Side-chain swaps in a minibinder against a transcriptional regulator

An arginine on a loop of the target, a transcriptional regulator, placed a positive charge beside a run of hydrophobic side chains on neighbouring strands and a helix. Against this surface sat a helical minibinder of 81 residues. All structures and binding effects described here were computed, and none was measured.

Target sequence: MSNTAKLQLGFSPLTKTIMLAKMRDLEGGGRLRVGSDRGRDVTNEAAQLVWQLVMAEGGEITWELDDGSRMVLKAEKQERTA

Starting binder: NNLSYEEIIRMLEYAARELRRLLERARRRGDREKAGMIQVALALTDMLARAARTRDPRFPRGMLALFAQAIVRIALPEFAQ

Co-folded model of the target and the binder:
């Protein structure tokens, strides 16, 4: 039975935020928000996590797409200059 | 390197089990900030596992492999402290 709701990440393109909210997976591949759960904006937490993972890999990760192009995700800490 | 989809799924399912254990521990300790970060990491891990099981084209295998390895090697030990 796959109708159990659980906290999942979603992207809200209008506000450009990453939301953590209870969602139930549907058979067709969609997801349904459950109840009156407004969700939690976790954009900063998710960005911090991803940043830490990229920094631990040396500050850059790359992978190849099916069309032969490459995706690059970079992270760095830049010191402020006066 | 090149982890297969099956290996990626096993790593992410393992990571999800460990993150659930660490989440419960953080809640028992009253560490709200750590519990919040573990919730985000668990949700990310579950999203990547679903993408791997469905071969979601928005999540190339190379990306899934890199994030699965990073979660297991870095995030789990960090949260375990």
């Amino acid at each position: 039975m796959s109708n159990t709701a659980k906290l999942q990440l979603g992207f809200s393109p209008l506000t450009k935020t990453i939301m953590l909210a209870k969602m139930r997976d549907l058979e067709g591949g969609g997801r349904l928000r459950v109840g009156s759960d407004r969700g939690r904006d976790v954009t900063n937490e998710a960005a911090q996590l991803v940043w830490q993972l990229v920094m631990a890999e040396g500050g850059e990760i790359t992978w190849e797409l099916d069309d032969g192009s490459r995706m690059v995700l970079k992270a760095e800490k830049q010191e402020r200059t006066a | 390197n090149n982890l297969s989809y099956e290996e990626i799924i096993r790593m992410l399912e393992y990571a999800a089990r460990e993150l659930r254990r660490l989440l419960e521990r953080a809640r028992r300790r009253g560490d709200r900030e750590k519990a919040g970060m573990i919730q985000v990491a668990l949700a990310l891990t579950d999203m990547l596992a679903r993408a791997a099981r469905t071969r979601d084209p928005r999540f190339p295998r190379g990306m899934l492999a890199l994030f699965a390895q990073a979660i297991v090697r870095i995030a789990l030990p960090e949260f375990a402290q």

The binder's second helix lay across target residues Leu7, Gln8 and Leu9 and the stretch from Arg40 to Ala46. Its third helix covered the target's Val50, Leu53, Ala56, Ile61 and Trp63. Each round made one swap in the parent, meaning the best design up to that point, and was judged against it.

Round 1 tried M37T in the second helix, where the binder's Met37 rested against target Glu45. As a result of the swap, predicted affinity was neither gained nor lost. The shorter threonine made no lasting contact, which suggested that the methionine had contributed little. The parent was kept.

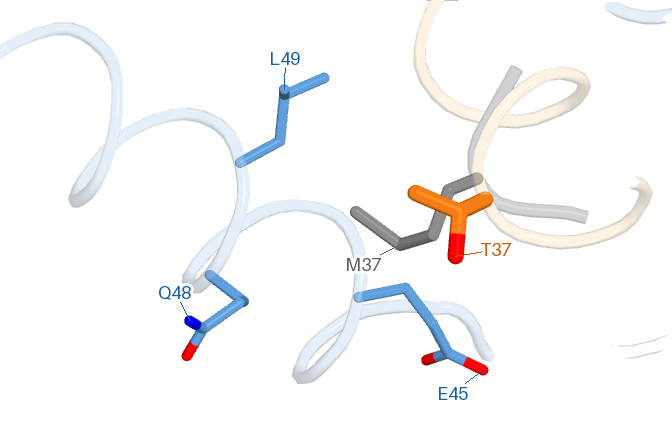
M37T, with the old side chain in gray, the new one in orange, and target Glu45, Gln48 and Leu49 in blue. In every panel, a dashed line is a polar contact in that particular model; some don't hold up in repeat predictions, and the text doesn't count them.

Round 2 made Q39E. The binder's Gln39 lay against target Leu7 and Leu20 and hydrogen bonded to Arg40. When glutamate was introduced, modelled binding improved. Glu39 kept the Leu7 contact and formed a salt bridge with Arg40, probably gaining from a complementary charge on a side chain of nearly the same shape. This variant became the parent.

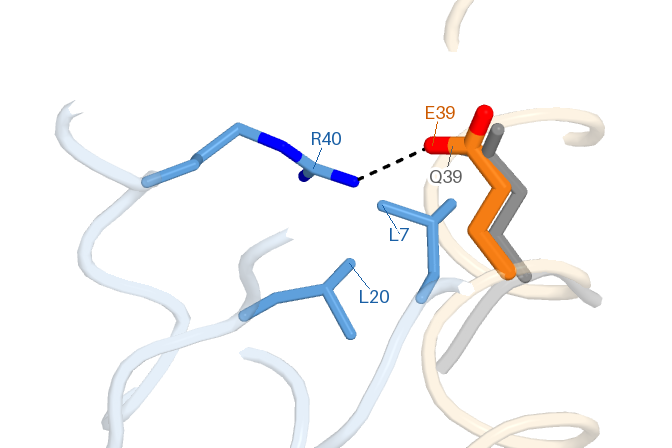
Q39E beside target Leu7, Leu20 and Arg40.

Round 3 replaced that glutamate, the partner of target Leu7 and Arg40, through E39F. Once phenylalanine was in the sequence, expected affinity was far lower. The binder could not be placed reliably, so the new contacts were unknown, but a bulky, uncharged ring could not have preserved the salt bridge. Glu39 stayed.

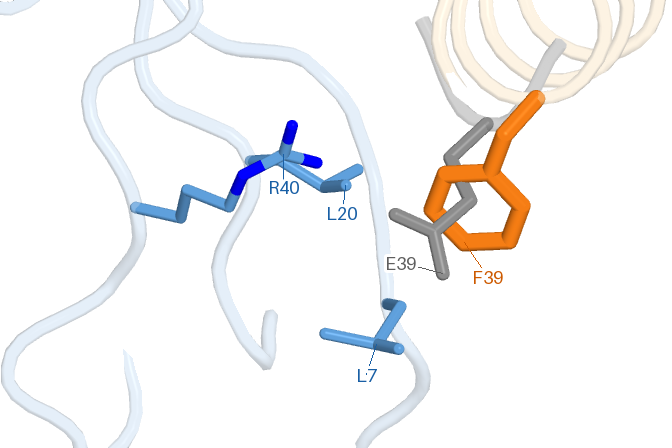
E39F with target Leu7, Leu20 and Arg40.

Round 4 tested L44D at a second-helix leucine that only grazed target Leu9 and Leu49. As a result, much of the predicted affinity was lost, and the swap was dropped. No dependable arrangement of the complex emerged. A charge among hydrophobic neighbours was probably costly, since aspartate gives up water reluctantly.

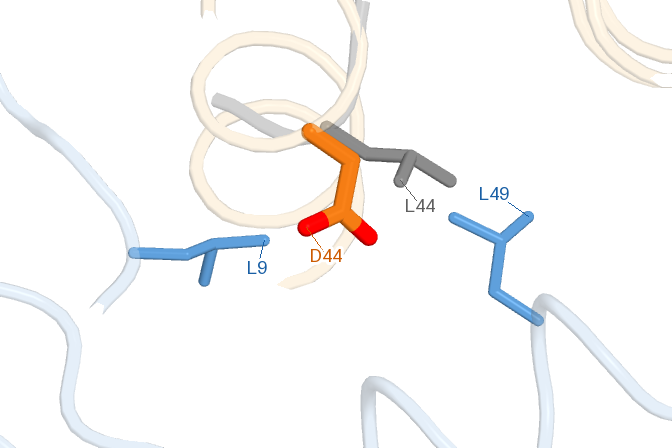
L44D laid onto the parent's pose, near target Leu9 and Leu49.

Round 5 tried L44V at the same lightly touching leucine. When valine was introduced, computed binding weakened. Val44 settled against target Leu9 and Leu49, but the binder's Phe67 lost contact with target Val50. Valine branches close to the backbone and suits helices less well, so it may have disturbed the wider fit. Leu44 remained.

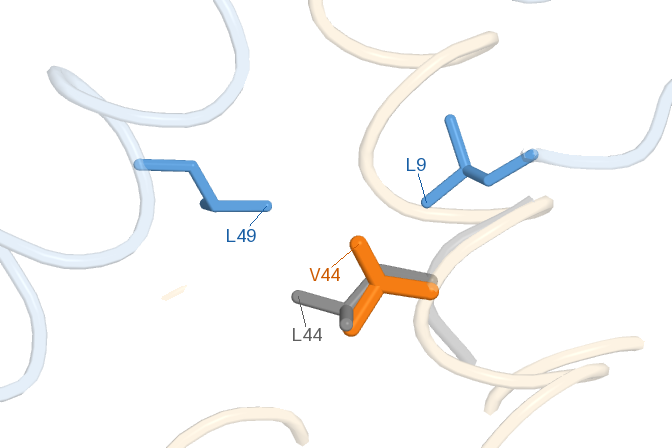
L44V next to target Leu9 and Leu49.

Round 6 made D46E, also in the second helix, where aspartate brushed target Lys6. Once it was in place, predicted affinity was essentially unchanged. Glu46 only skimmed target Lys6 and Leu7, so its extra length apparently bought no useful interaction. The parent stood.

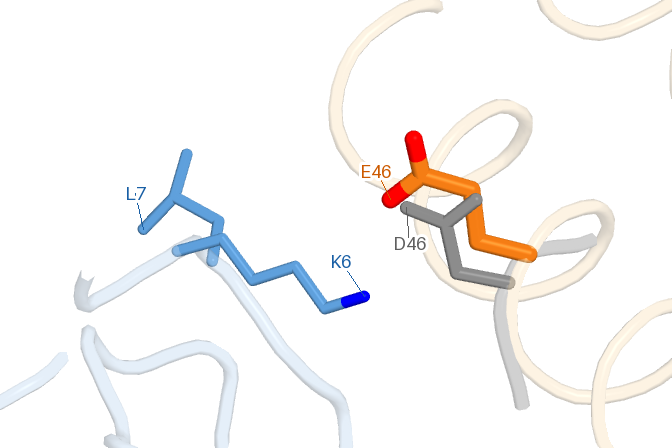
D46E near target Lys6 and Leu7.

Round 7 moved to the third helix with I74H, replacing an isoleucine that leaned on target Ala56. As a result, the design gained predicted affinity. His74 kept that contact and hydrogen bonded to target Glu57, although the binder's Arg50 lost a hydrogen bond to target Gln8. A polar ring plausibly suited the acidic neighbour better. The swap was carried forward.

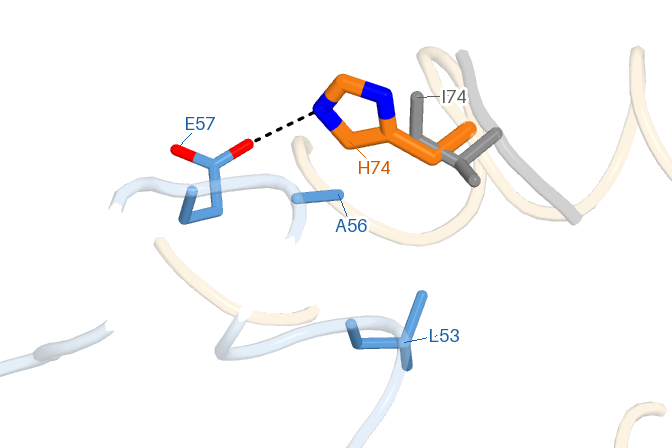
I74H with target Leu53, Ala56 and Glu57.

Round 8 tested V40E, where the binder's second-helix Val40 nestled against target Val42 and Ala46. With glutamate introduced, modelled binding weakened sharply. The complex had no trustworthy pose, but the likely problem was a charge forced onto a small hydrophobic patch. Valine was retained.

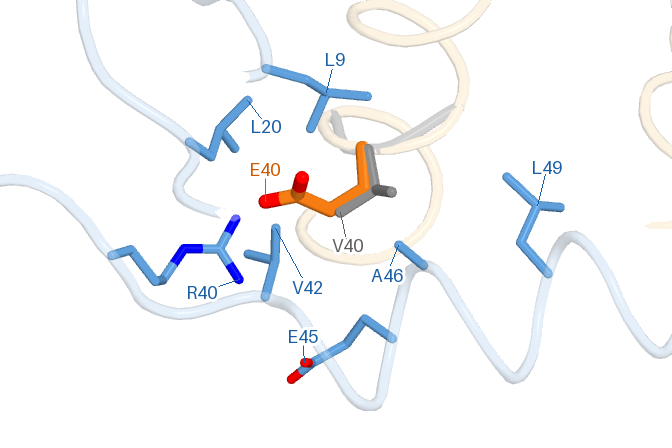
V40E laid onto the parent's pose, among target residues including Val42, Glu45 and Ala46.

Round 9 repeated D46E in the parent that now carried His74, with Asp46 still just reaching target Lys6. Once the swap was made, expected affinity was about the same. Glu46 again grazed target Lys6 and Leu7, and the binder's Arg50 regained its hydrogen bond to target Gln8. That bond seemed to matter little, and the swap was not kept.

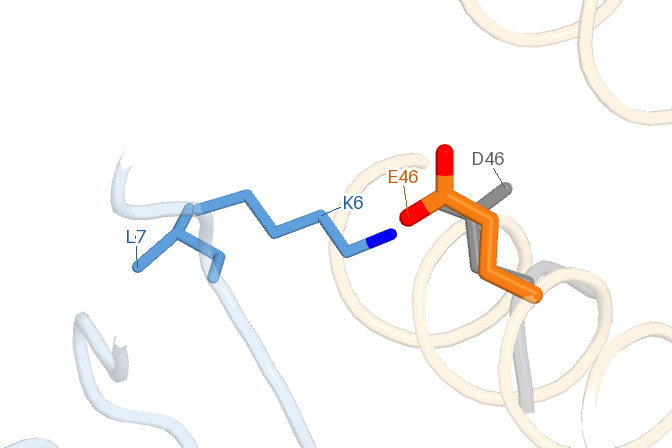
D46E alongside target Lys6 and Leu7.

Round 10 made L66P in the third helix, where leucine had only glancing contact with target Ile61 and Thr62. As a result, computed affinity rose. Pro66 sat against target Glu57 and Ile61, and the binder's Ile71 met target Leu53, while His74 lost its hydrogen bond to Glu57. Proline usually disrupts helices, but here it may have adjusted the helix toward a closer fit. This variant became the parent.

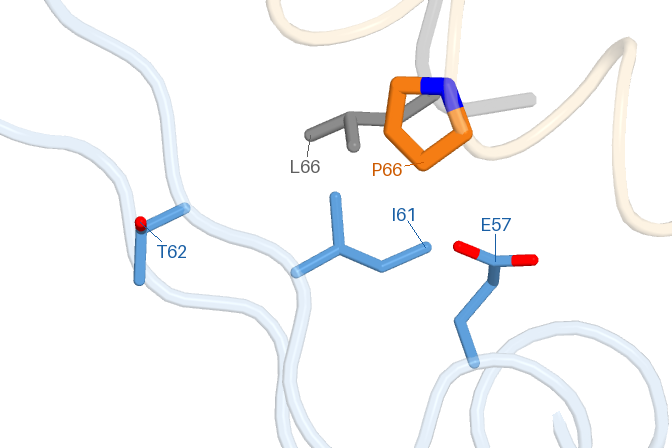
L66P beside target Glu57, Ile61 and Thr62.

Round 11 tried E39W on the glutamate that touched target Leu7 and paired with Arg40. When tryptophan was introduced, predicted binding became far weaker. Trp39 lay against target Leu7 and Leu20 but offered no salt bridge. As with phenylalanine, hydrophobic bulk seemed a poor substitute for a polar partner to the arginine. Glu39 was kept.

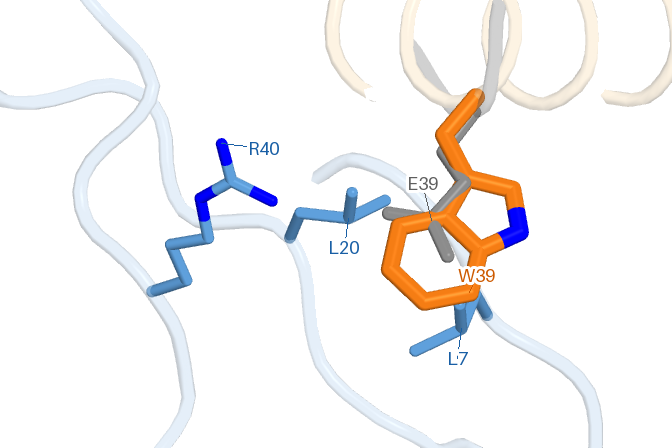
E39W near target Leu7, Leu20 and Arg40.

Round 12 tested A70Y at a third-helix alanine tucked against target Leu53 and Glu57. Once tyrosine was there, modelled affinity was much lower. Tyr70 hydrogen bonded to target Gln52 and touched Leu53 and Ala56, and the binder's Leu44 closed on target Leu9. However, binder Phe67 lost target Ile61 and Leu73, and binder Ile71 lost Leu53. The large ring probably wedged the helix out of its seat, and alanine stayed.

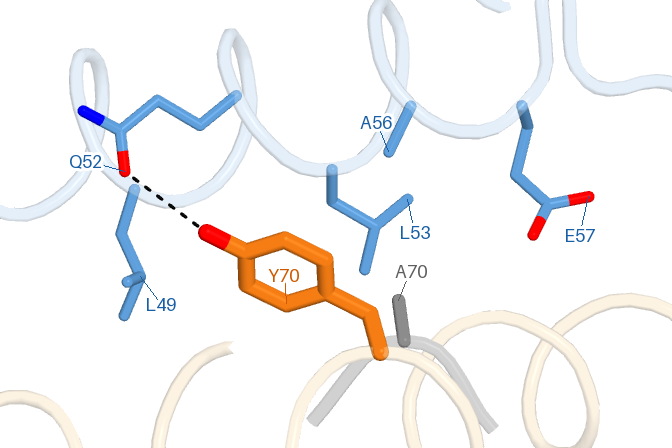
A70Y among target Leu49, Gln52, Leu53, Ala56 and Glu57.

Round 13 made G36E at a second-helix glycine that scarcely reached target Arg40. The swap resulted in no clear gain or loss of predicted affinity. Glu36 rested on Arg40 and made a backbone hydrogen bond with it, but also approached target Glu45. Repulsion between the acids may have cancelled the benefit. The parent was unchanged.

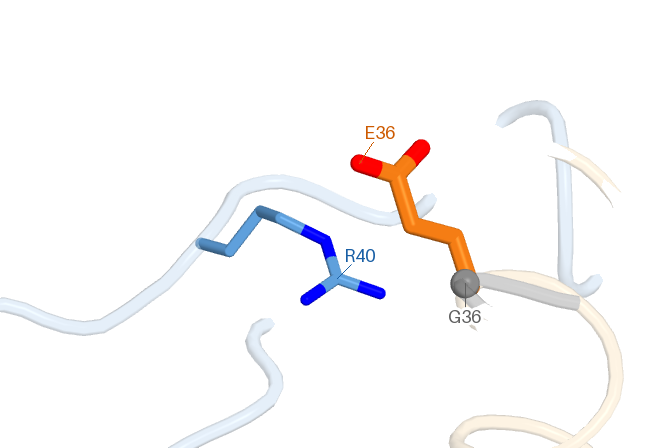
G36E next to target Arg40.

Round 14 tried V40I on the valine seated against target Val42 and Ala46. When isoleucine was introduced, computed binding stayed about the same. Ile40 kept those contacts and also reached target Glu45. The patch appeared to tolerate a slightly larger hydrophobic residue without rewarding it, and Val40 remained.

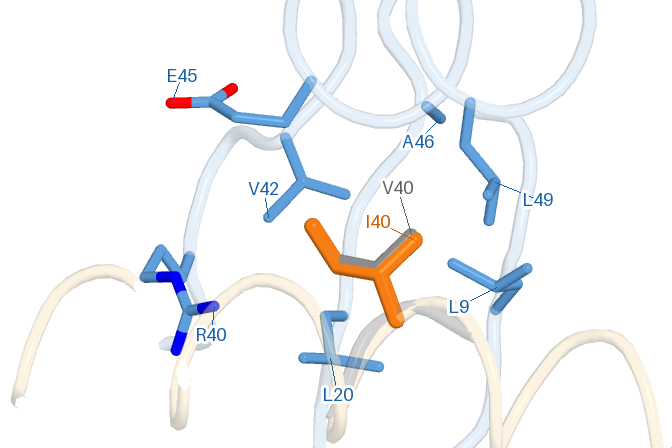
V40I among target residues including Val42, Glu45 and Ala46.

Round 15 tested A41V at the neighbouring alanine, which lightly touched target Leu49. Once valine was in the sequence, expected affinity was lower. Val41 pressed against Leu49, and the binder's Gly36 gained a backbone hydrogen bond to target Arg40, so the contacts did not explain the decline. The swap was set aside.

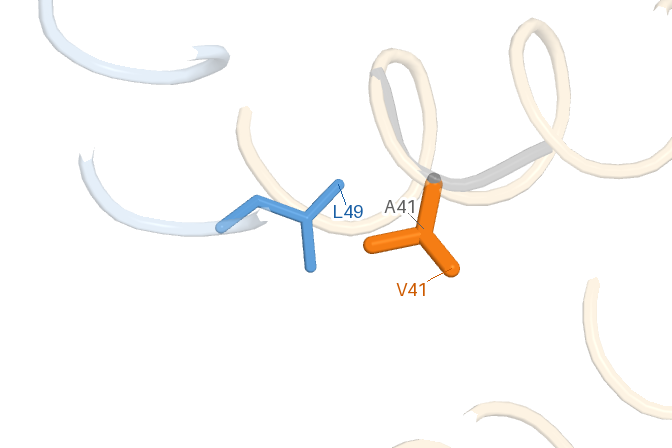
A41V beside target Leu49.

Round 16 made F67A in the third helix, where the ring sat among target Val50, Leu53, Ile61 and Leu73. As a result, a large share of predicted affinity was lost. Ala67 held no consistent contact with the target, presumably leaving this hydrophobic pocket unfilled. Phenylalanine was retained.

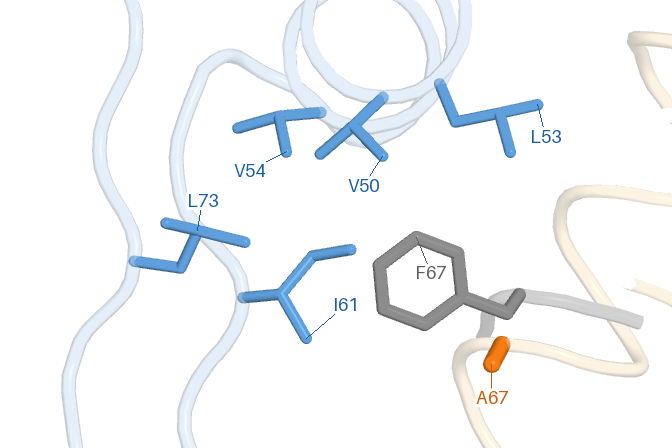
F67A with target Val50, Leu53, Val54, Ile61 and Leu73.

The best design overall was the parent from round 10, which carried Q39E, I74H and L66P and was predicted to bind far better than the start.

Its sequence: NNLSYEEIIRMLEYAARELRRLLERARRRGDREKAGMIEVALALTDMLARAARTRDPRFPRGMLAPFAQAIVRHALPEFAQ

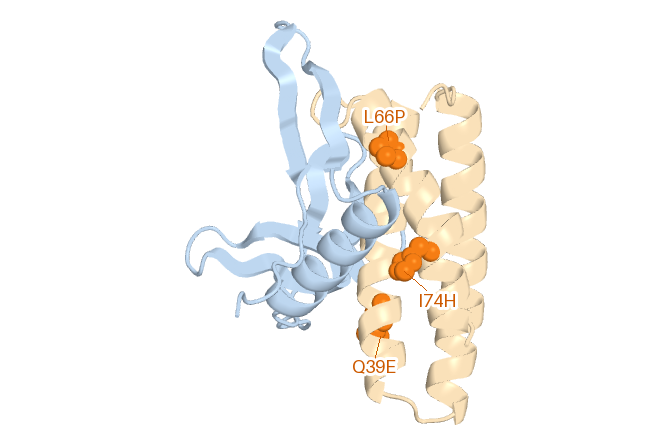
The whole final complex, with the target pale blue, the binder pale orange and the side chains that differ from the start as orange spheres.

The predictions favored a binder anchored through both contacting helices. On the second, they favored glutamate at position 39 to pair with target Arg40, valine or isoleucine at 40, alanine at 41 and leucine at 44. On the third, they favored phenylalanine at 67 to fill the hydrophobic pocket, a small residue at 70, and proline at 66 and histidine at 74 near target Glu57. Other contacts were present but were never varied: binder Ala43 with target Gln8 and Leu9, binder Arg50 in a salt bridge with target Asp25, and binder Pro60 and Met63 with target Trp63.

The swaps tried at binder positions 36, 37 and 46 made little predicted difference. The choices to avoid, by these calculations, were aromatic rings at 39 or 70, acidic side chains at 40 or 44, valine at 41 or 44, and removal of the ring at 67, even where a swap added contacts of its own.